The binder covers a mostly helical patch of UPF0122 protein E7411_01700, from an Oscillospiraceae bacterium, where a short loop joins two helices near the end of the sequence shown. The binder is an antibody Fv. All structures and binding outcomes here come from prediction, not measurement.

Target: MAKDLKMCVLLDIYGELLTEKQYEIMDFYYNQDYSLAEISEHLDITRQGVRDSIKRSEQTLIEFEDKLNLSEKFGSNRENFEKISKILKEMSHYNNTRIRDNKLQGWLSEMAGIIDKLEL

Starting design: VH: EVQLVESGGGLVQPGGSLRLSCAASGFTIRNHQMHWVRQAPGKGLEWVASIWVRIDVSSYADSVKGRFTISADTSKNTAYLQMNSLRAEDTAVYYCARDLYTRRPGGRYTTEDPIAYWGQGTLVTVSS VL: DIQMTQSPSSLSASVGDRVTITCRASQSIYNYLAWYQQKPGKAPKLLIYSASTLQSGVPSRFSGSRSGTDFTLTISSLQPEDFATYYCQQDRITPLTFGQGTKVEIK

Backbone model:
Amino acid sequence: MAKDLKMCVLLDIYGELLTEKQYEIMDFYYNQDYSLAEISEHLDITRQGVRDSIKRSEQTLIEFEDKLNLSEKFGSNRENFEKISKILKEMSHYNNTRIRDNKLQGWLSEMAGIIDKLEL
Amino acid sequence: EVQLVESGGGLVQPGGSLRLSCAASGFTIRNHQMHWVRQAPGKGLEWVASIWVRIDVSSYADSVKGRFTISADTSKNTAYLQMNSLRAEDTAVYYCARDLYTRRPGGRYTTEDPIAYWGQGTLVTVSS
Amino acid sequence: DIQMTQSPSSLSASVGDRVTITCRASQSIYNYLAWYQQKPGKAPKLLIYSASTLQSGVPSRFSGSRSGTDFTLTISSLQPEDFATYYCQQDRITPLTFGQGTKVEIK
Repeated sequence: MAKDLKMCVLLDIYGELLTEKQYEIMDFYYNQDYSLAEISEHLDITRQGVRDSIKRSEQTLIEFEDKLNLSEKFGSNRENFEKISKILKEMSHYNNTRIRDNKLQGWLSEMAGIIDKLEL
Repeated sequence: EVQLVESGGGLVQPGGSLRLSCAASGFTIRNHQMHWVRQAPGKGLEWVASIWVRIDVSSYADSVKGRFTISADTSKNTAYLQMNSLRAEDTAVYYCARDLYTRRPGGRYTTEDPIAYWGQGTLVTVSS
Repeated sequence: DIQMTQSPSSLSASVGDRVTITCRASQSIYNYLAWYQQKPGKAPKLLIYSASTLQSGVPSRFSGSRSGTDFTLTISSLQPEDFATYYCQQDRITPLTFGQGTKVEIK
């Protein structure tokens, strides 16, 4: 069973909606990178029990995303903030070397601070 | 309360190097523009360098460009002035300074933000 | 670079006198000009910023004004504690620059 790394994102967003047991198994598997065998031994359940729990939890997380679409929304916003941050750095360099307006540099520094607060 | 404490001044021969430190307390330097301003004995004030710490953007007076480097270490809340290839005309009291308004990430930025808080100064003497 | 031409270089005045110090910028800096007071052996103290805004804790006898690229610091009635050196500084364009200073002495 290959690990879907997109599932780490869904687990971060929706993991609190899983049962405590489901979350524990998913956290071992995706965030801690345990094998099914390691989880089975750690939790004293069968390997098939671990596999079934993971598959059920994955389907649950996919259903949440299908209904709520928060992963796609957060990803688009993050990409836009990264683009803005890059543009701000280019503007700061241009100002520092060509215009040398100290007030403009202050505004650019403030905008960078706002972007830093918004990024996860 | 805003405090700035300079250290690292002293006597150095021409061509030598010194590093000045400015330990800041009562605010987080990451959110500010930090300055070095110097005053030669019996002379006026001369701006030396400044840094917008968050974005790591620095600028220099022509008289020191290429020889001096302003920097900041946010983990130590300290600004620095690395002075290389020192000359007799670099002899001065060096002040560390900060802009007027206290800032927080994503907080309100005022349009008028002059140099307002000054350290006590540290003397650098460049002499044979 | 912006040059700040400050005048006079020194003046003598008596307690109670009205004192006027001027700075001229070599190009437009809008209102991004500050005035500092410095006493011997001390760091400078901010008096006025944005050309005319009085810093907190500064007596109301200090005022600043702007006409184009000409800036004026006025002390309406000089007090004994006002004998010091005064500097203007532009903070619009790097390199940031100070005027040469005006020493105000007791007559």

Numbering is sequential along each chain. Binder residues are marked heavy or light, and all others belong to the target. Each design is compared with the parent, the best design so far.

## Design 1

Q: Heavy I55 in CDR-H2 packs against target Q105 and S109, while light T94 in CDR-L3 hydrogen-bonds to R100 and touches N102. What is the expected effect of heavy I55N with light T94L?

A: Predicted binding falls sharply, and the parent stays. No reliable pose emerges, so the contacts cannot explain the loss.

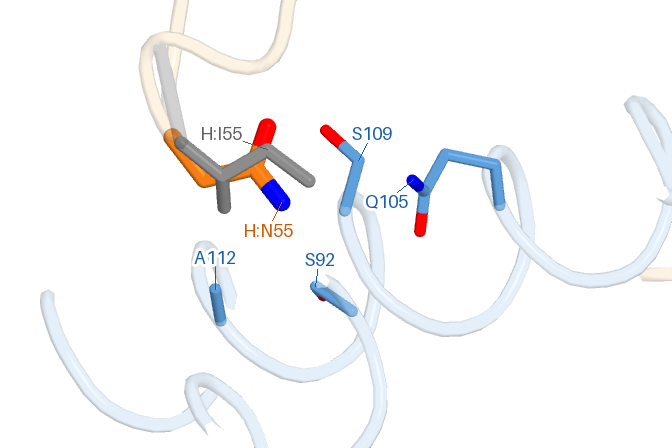
Heavy I55N, overlaid on the parent's pose near target Q105 and S109, with the old side chain gray, the new one orange and target residues blue. Here and below, any dashes link polar atoms that lie close in one sampled model; a bond that most other predictions lack is treated as absent in the text.

## Design 2

Q: Heavy R103 in CDR-H3 has no steady contact, and light R92 in CDR-L3 makes a backbone hydrogen bond with target N102. Is heavy R103K with light R92Y predicted to be deleterious?

A: No, it looks neutral, and the parent stays. The tyrosine keeps the backbone bond and packs against D101, but the lysine sits near the like-charged K117, so the effects may cancel.

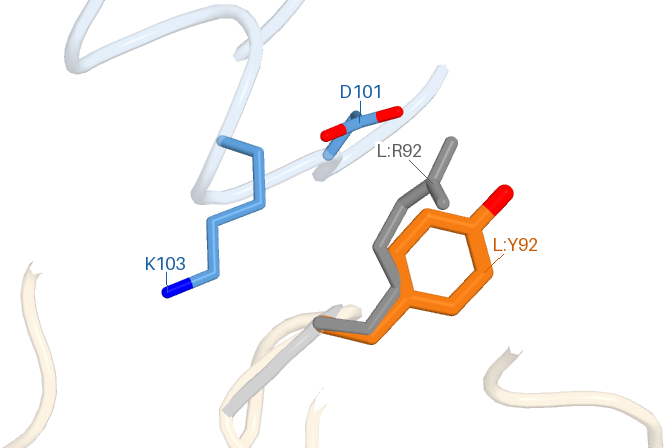
Light R92Y beside target D101 and K103.

## Design 3

Q: Heavy I55 contacts target Q105 and S109, light Y32 in CDR-L1 contacts K103, and light I93 contacts R100 and D101. After heavy I55L, light Y32D and light I93F, does predicted binding go down?

A: No, it goes up, and this becomes the parent. The leucine lies against L108, S109 and A112, the aspartate forms a salt bridge with K103, and the phenylalanine rests on D101. Nonpolar packing and charge pairing plausibly help, though no mutation is isolated. In this parent, light R92 also pairs with D101.

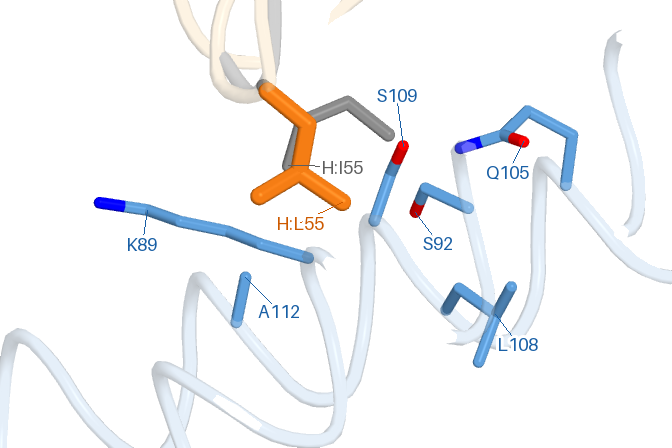
Heavy I55L among target Q105, L108, S109 and A112.

## Design 4

Q: Heavy Y109 packs against target E110, light D91 grazes N102, and light R92 contacts D101, N102 and K103. Are heavy Y109R, light D91Y and light R92N together a favourable change for predicted binding?

A: No, unfavourable, so the parent stays. The pose shifts, the new arginine meets K117, and neither new light residue holds a contact. Losing the D101 salt bridge may contribute.

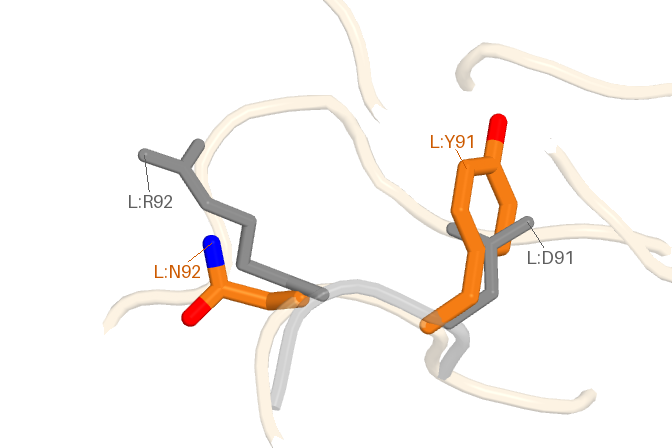
Light R92N and D91Y, with the parent overlaid on the new pose and no target residue close enough to draw.

## Design 5

Q: Heavy Y101 brushes target E110, heavy R103 now forms a salt bridge with it, and light R92 pairs with D101. Is the prediction for heavy Y101S, heavy R103L and light R92Y favourable or unfavourable?

A: Strongly unfavourable, and the parent stays. Both salt bridges vanish, as does the hydrogen bond from heavy W52 to N102. Light R92Y may cost more here than in design 2 because there is now a salt bridge to lose.

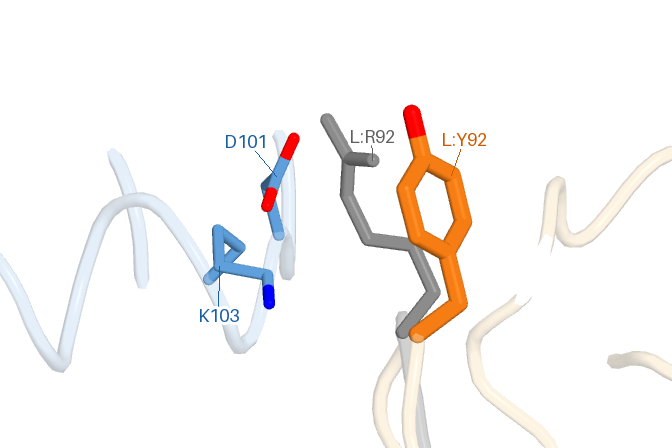
Light R92Y near target D101 and K103.

## Design 6

Q: The backbone of heavy S58 hydrogen-bonds to target N96, and the side chain of light R92 reaches D101 and K103. Are heavy S58H and light R92G tolerated without loss of predicted affinity?

A: No, much is lost, and the parent stays. Both positions keep their backbone bonds, which points to the missing arginine side chain, although the histidine or glycine's flexibility could also hurt.

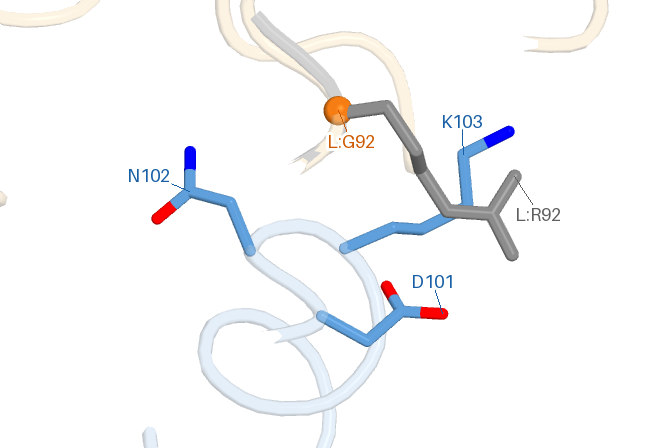
Light R92G beside target D101, N102 and K103.

## Design 7

Q: Heavy Y101 lightly contacts target E110, and light T94 hydrogen-bonds to R100. What is the expected effect of heavy Y101H with light T94Y?

A: Little effect is expected, and the parent stays. The tyrosine packs against R100 and N102 and hydrogen-bonds to N102. The histidine makes no steady contact and heavy R103 lies near K117, perhaps offsetting those gains.

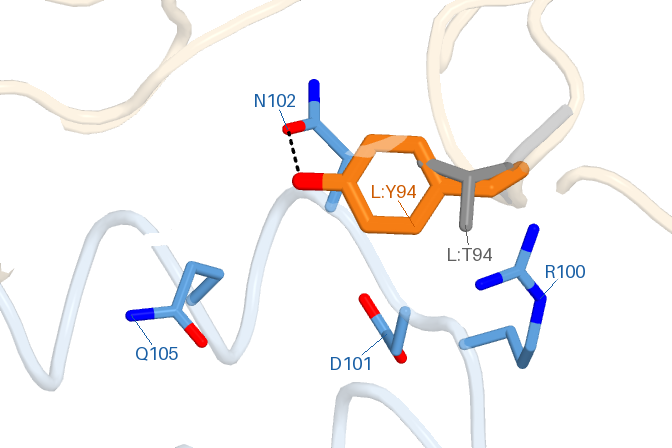
Light T94Y beside target R100 and N102.

## Design 8

Q: Heavy Y109 rests on target E110, heavy T111 grazes K103 and W107, and light T94 bonds to R100. Are heavy Y109V, heavy T111H and light T94R predicted to be deleterious?

A: Yes, severely, so the parent stays. The valine still touches E110, the histidine meets G106, and the arginine reaches N96 and R100. Heavy W52, however, loses its N102 bond and S109 packing, suggesting a disturbed centre.

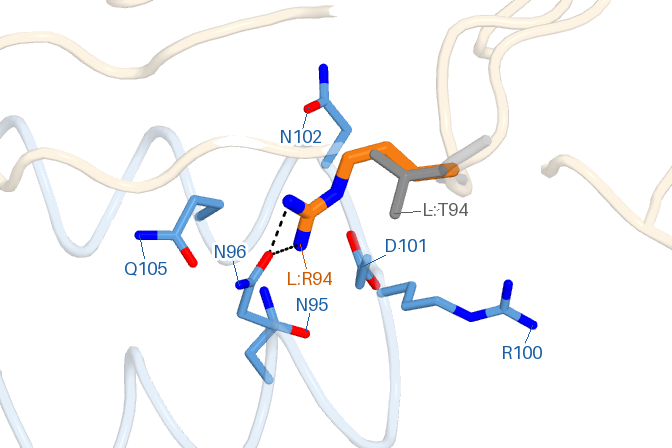
Light T94R near target N96 and R100.

## Design 9

Q: Heavy W52 hydrogen-bonds to target N102 and covers Q105, G106 and S109. Light F93 touches D101, and light T94 bonds to R100. After heavy W52L, light F93R and light T94Q, does predicted binding go down?

A: Yes, steeply, and the parent stays. No dependable pose is found. Leucine lacks tryptophan's broad ring and hydrogen-bond donor, a plausible but unisolated cause.

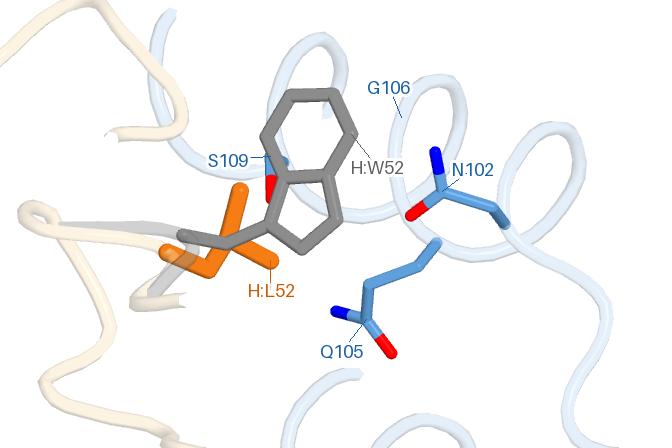
Heavy W52L, overlaid on the parent's pose near target N102, Q105, G106 and S109.

## Design 10

Q: Heavy Q33 in CDR-H1 hydrogen-bonds to target N102, while heavy R54 packs against A112 and G113 and pairs with D116. Is heavy Q33S with heavy R54S a favourable change for predicted binding?

A: No, it is very unfavourable, and the parent stays. Serine seems too short to supply either the bond or the salt bridge. The links from heavy W52 to N102 and light D32 to K103 also go.

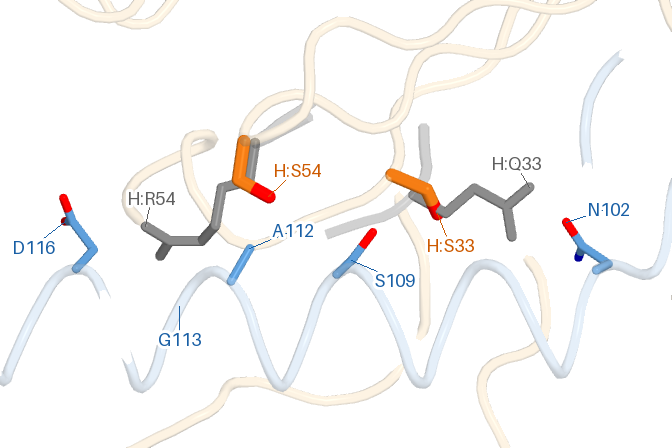
Heavy R54S and Q33S with target N102, A112, G113 and D116.

## Design 11

Q: Light D32 pairs with target K103, and light R92 with D101. Is the prediction for light D32N with light R92S favourable or unfavourable?

A: Unfavourable, so the parent stays. The serine keeps the backbone bond to N102, but both salt bridges disappear. Asparagine is close to aspartate in shape, so its lost contact probably reflects the missing charge.

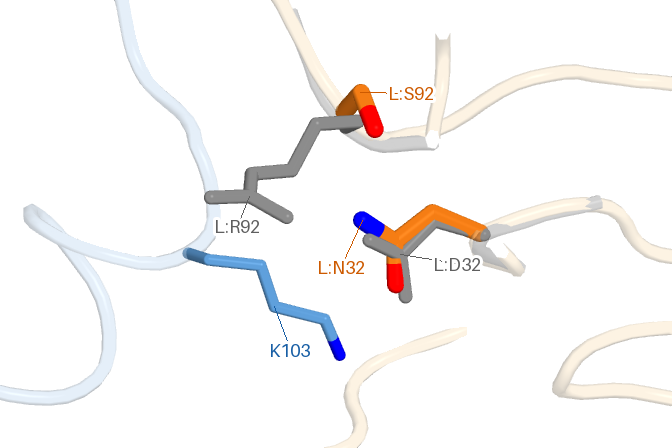
Light R92S and D32N near target K103, with the parent overlaid on the new pose.

## Design 12

Q: Heavy L55 packs against target L108, S109 and A112, heavy S58 bonds to N96, and light T94 to R100. Are heavy L55I, heavy S58Q and light T94N tolerated without loss of predicted affinity?

A: No, some is lost, and the parent stays. The isoleucine returns to Q105 and S109, the glutamine keeps the N96 bond, and the asparagine retains only one bond to R100. Leucine's shape may better reach the nonpolar L108 and A112.

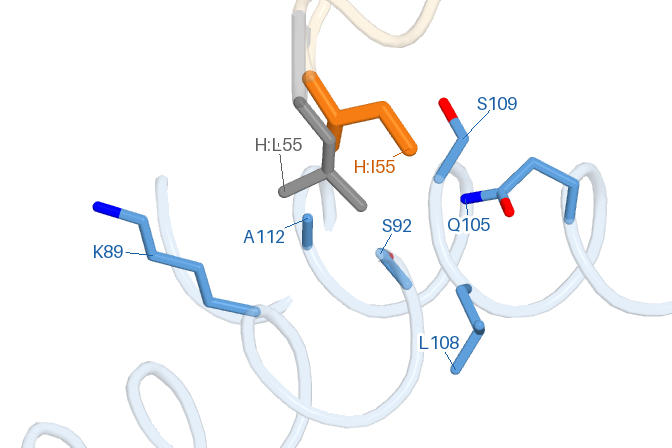
Heavy L55I among target Q105, L108, S109 and A112.

## Design 13

Q: Heavy T110 in CDR-H3 has no steady contact, and light T94 hydrogen-bonds to target R100. What is the expected effect of heavy T110V with light T94W?

A: It is expected to enhance binding, and this becomes the parent. The valine only brushes W107 and E110. The tryptophan keeps the backbone bond to R100, hydrogen-bonds to N102, and packs against both as well as N96 and Q105. That coverage, wider than tyrosine's, probably helps, though the valine may share the credit.

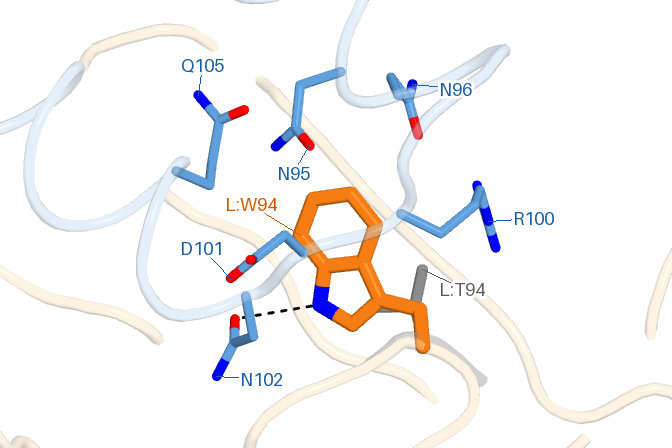
Light T94W among target N96, R100, N102 and Q105.

## Design 14

Q: Heavy V110 grazes target W107 and E110, and light D32 pairs with K103. Is heavy V110T with light D32Y predicted to be deleterious?

A: Yes, and the parent stays. The threonine holds no contact, and the tyrosine merely packs against K103. As in design 11, the result fits a preference for negative charge there.

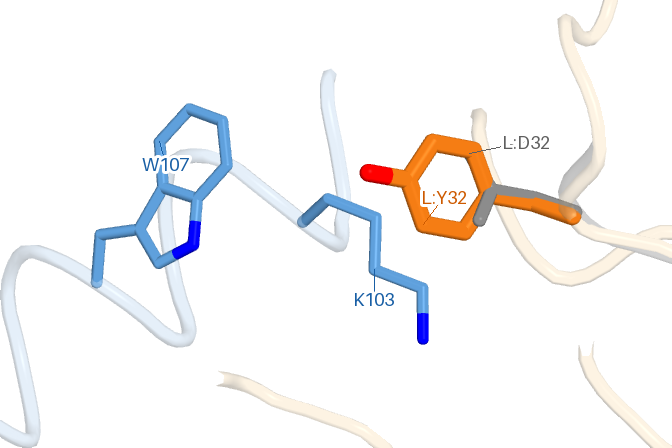
Light D32Y near target K103 and W107, with the parent overlaid on the new pose.

## What the target wants

Design 13 is the best overall, with a confident modelled interface and far better predicted binding than the start. It carries heavy I55L and T110V and light Y32D, I93F and T94W.

Final design: VH: EVQLVESGGGLVQPGGSLRLSCAASGFTIRNHQMHWVRQAPGKGLEWVASIWVRLDVSSYADSVKGRFTISADTSKNTAYLQMNSLRAEDTAVYYCARDLYTRRPGGRYVTEDPIAYWGQGTLVTVSS VL: DIQMTQSPSSLSASVGDRVTITCRASQSIYNDLAWYQQKPGKAPKLLIYSASTLQSGVPSRFSGSRSGTDFTLTISSLQPEDFATYYCQQDRFWPLTFGQGTKVEIK

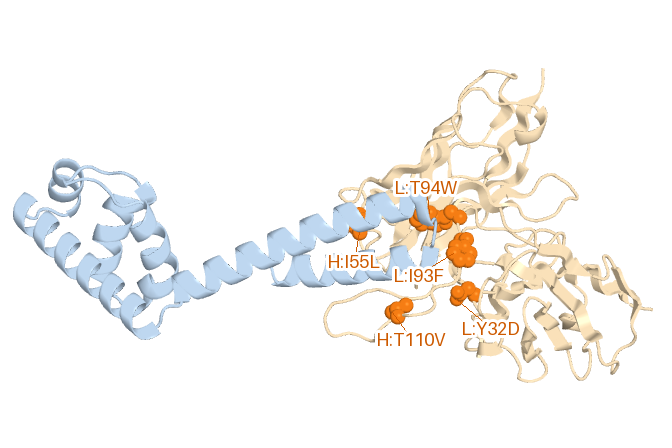
The final complex, with the target pale blue, the binder pale orange and side chains changed from the start as orange spheres.

The predictions favour surrounding target N102 with hydrogen bonds, from heavy Q33, heavy W52, light W94 and the backbone at light 91 and 92. The two tryptophans also give broad packing, while leucine at heavy 55 suits the patch around L108 and A112. Charged target residues favour opposite charges: light D32 for K103, light R92 for D101, and heavy R30 and R54 for D116.

The predictions discourage shrinking these side chains, removing their salt bridges or placing a polar residue at heavy 55. Because every mutation is tested alongside others, these preferences remain inferences.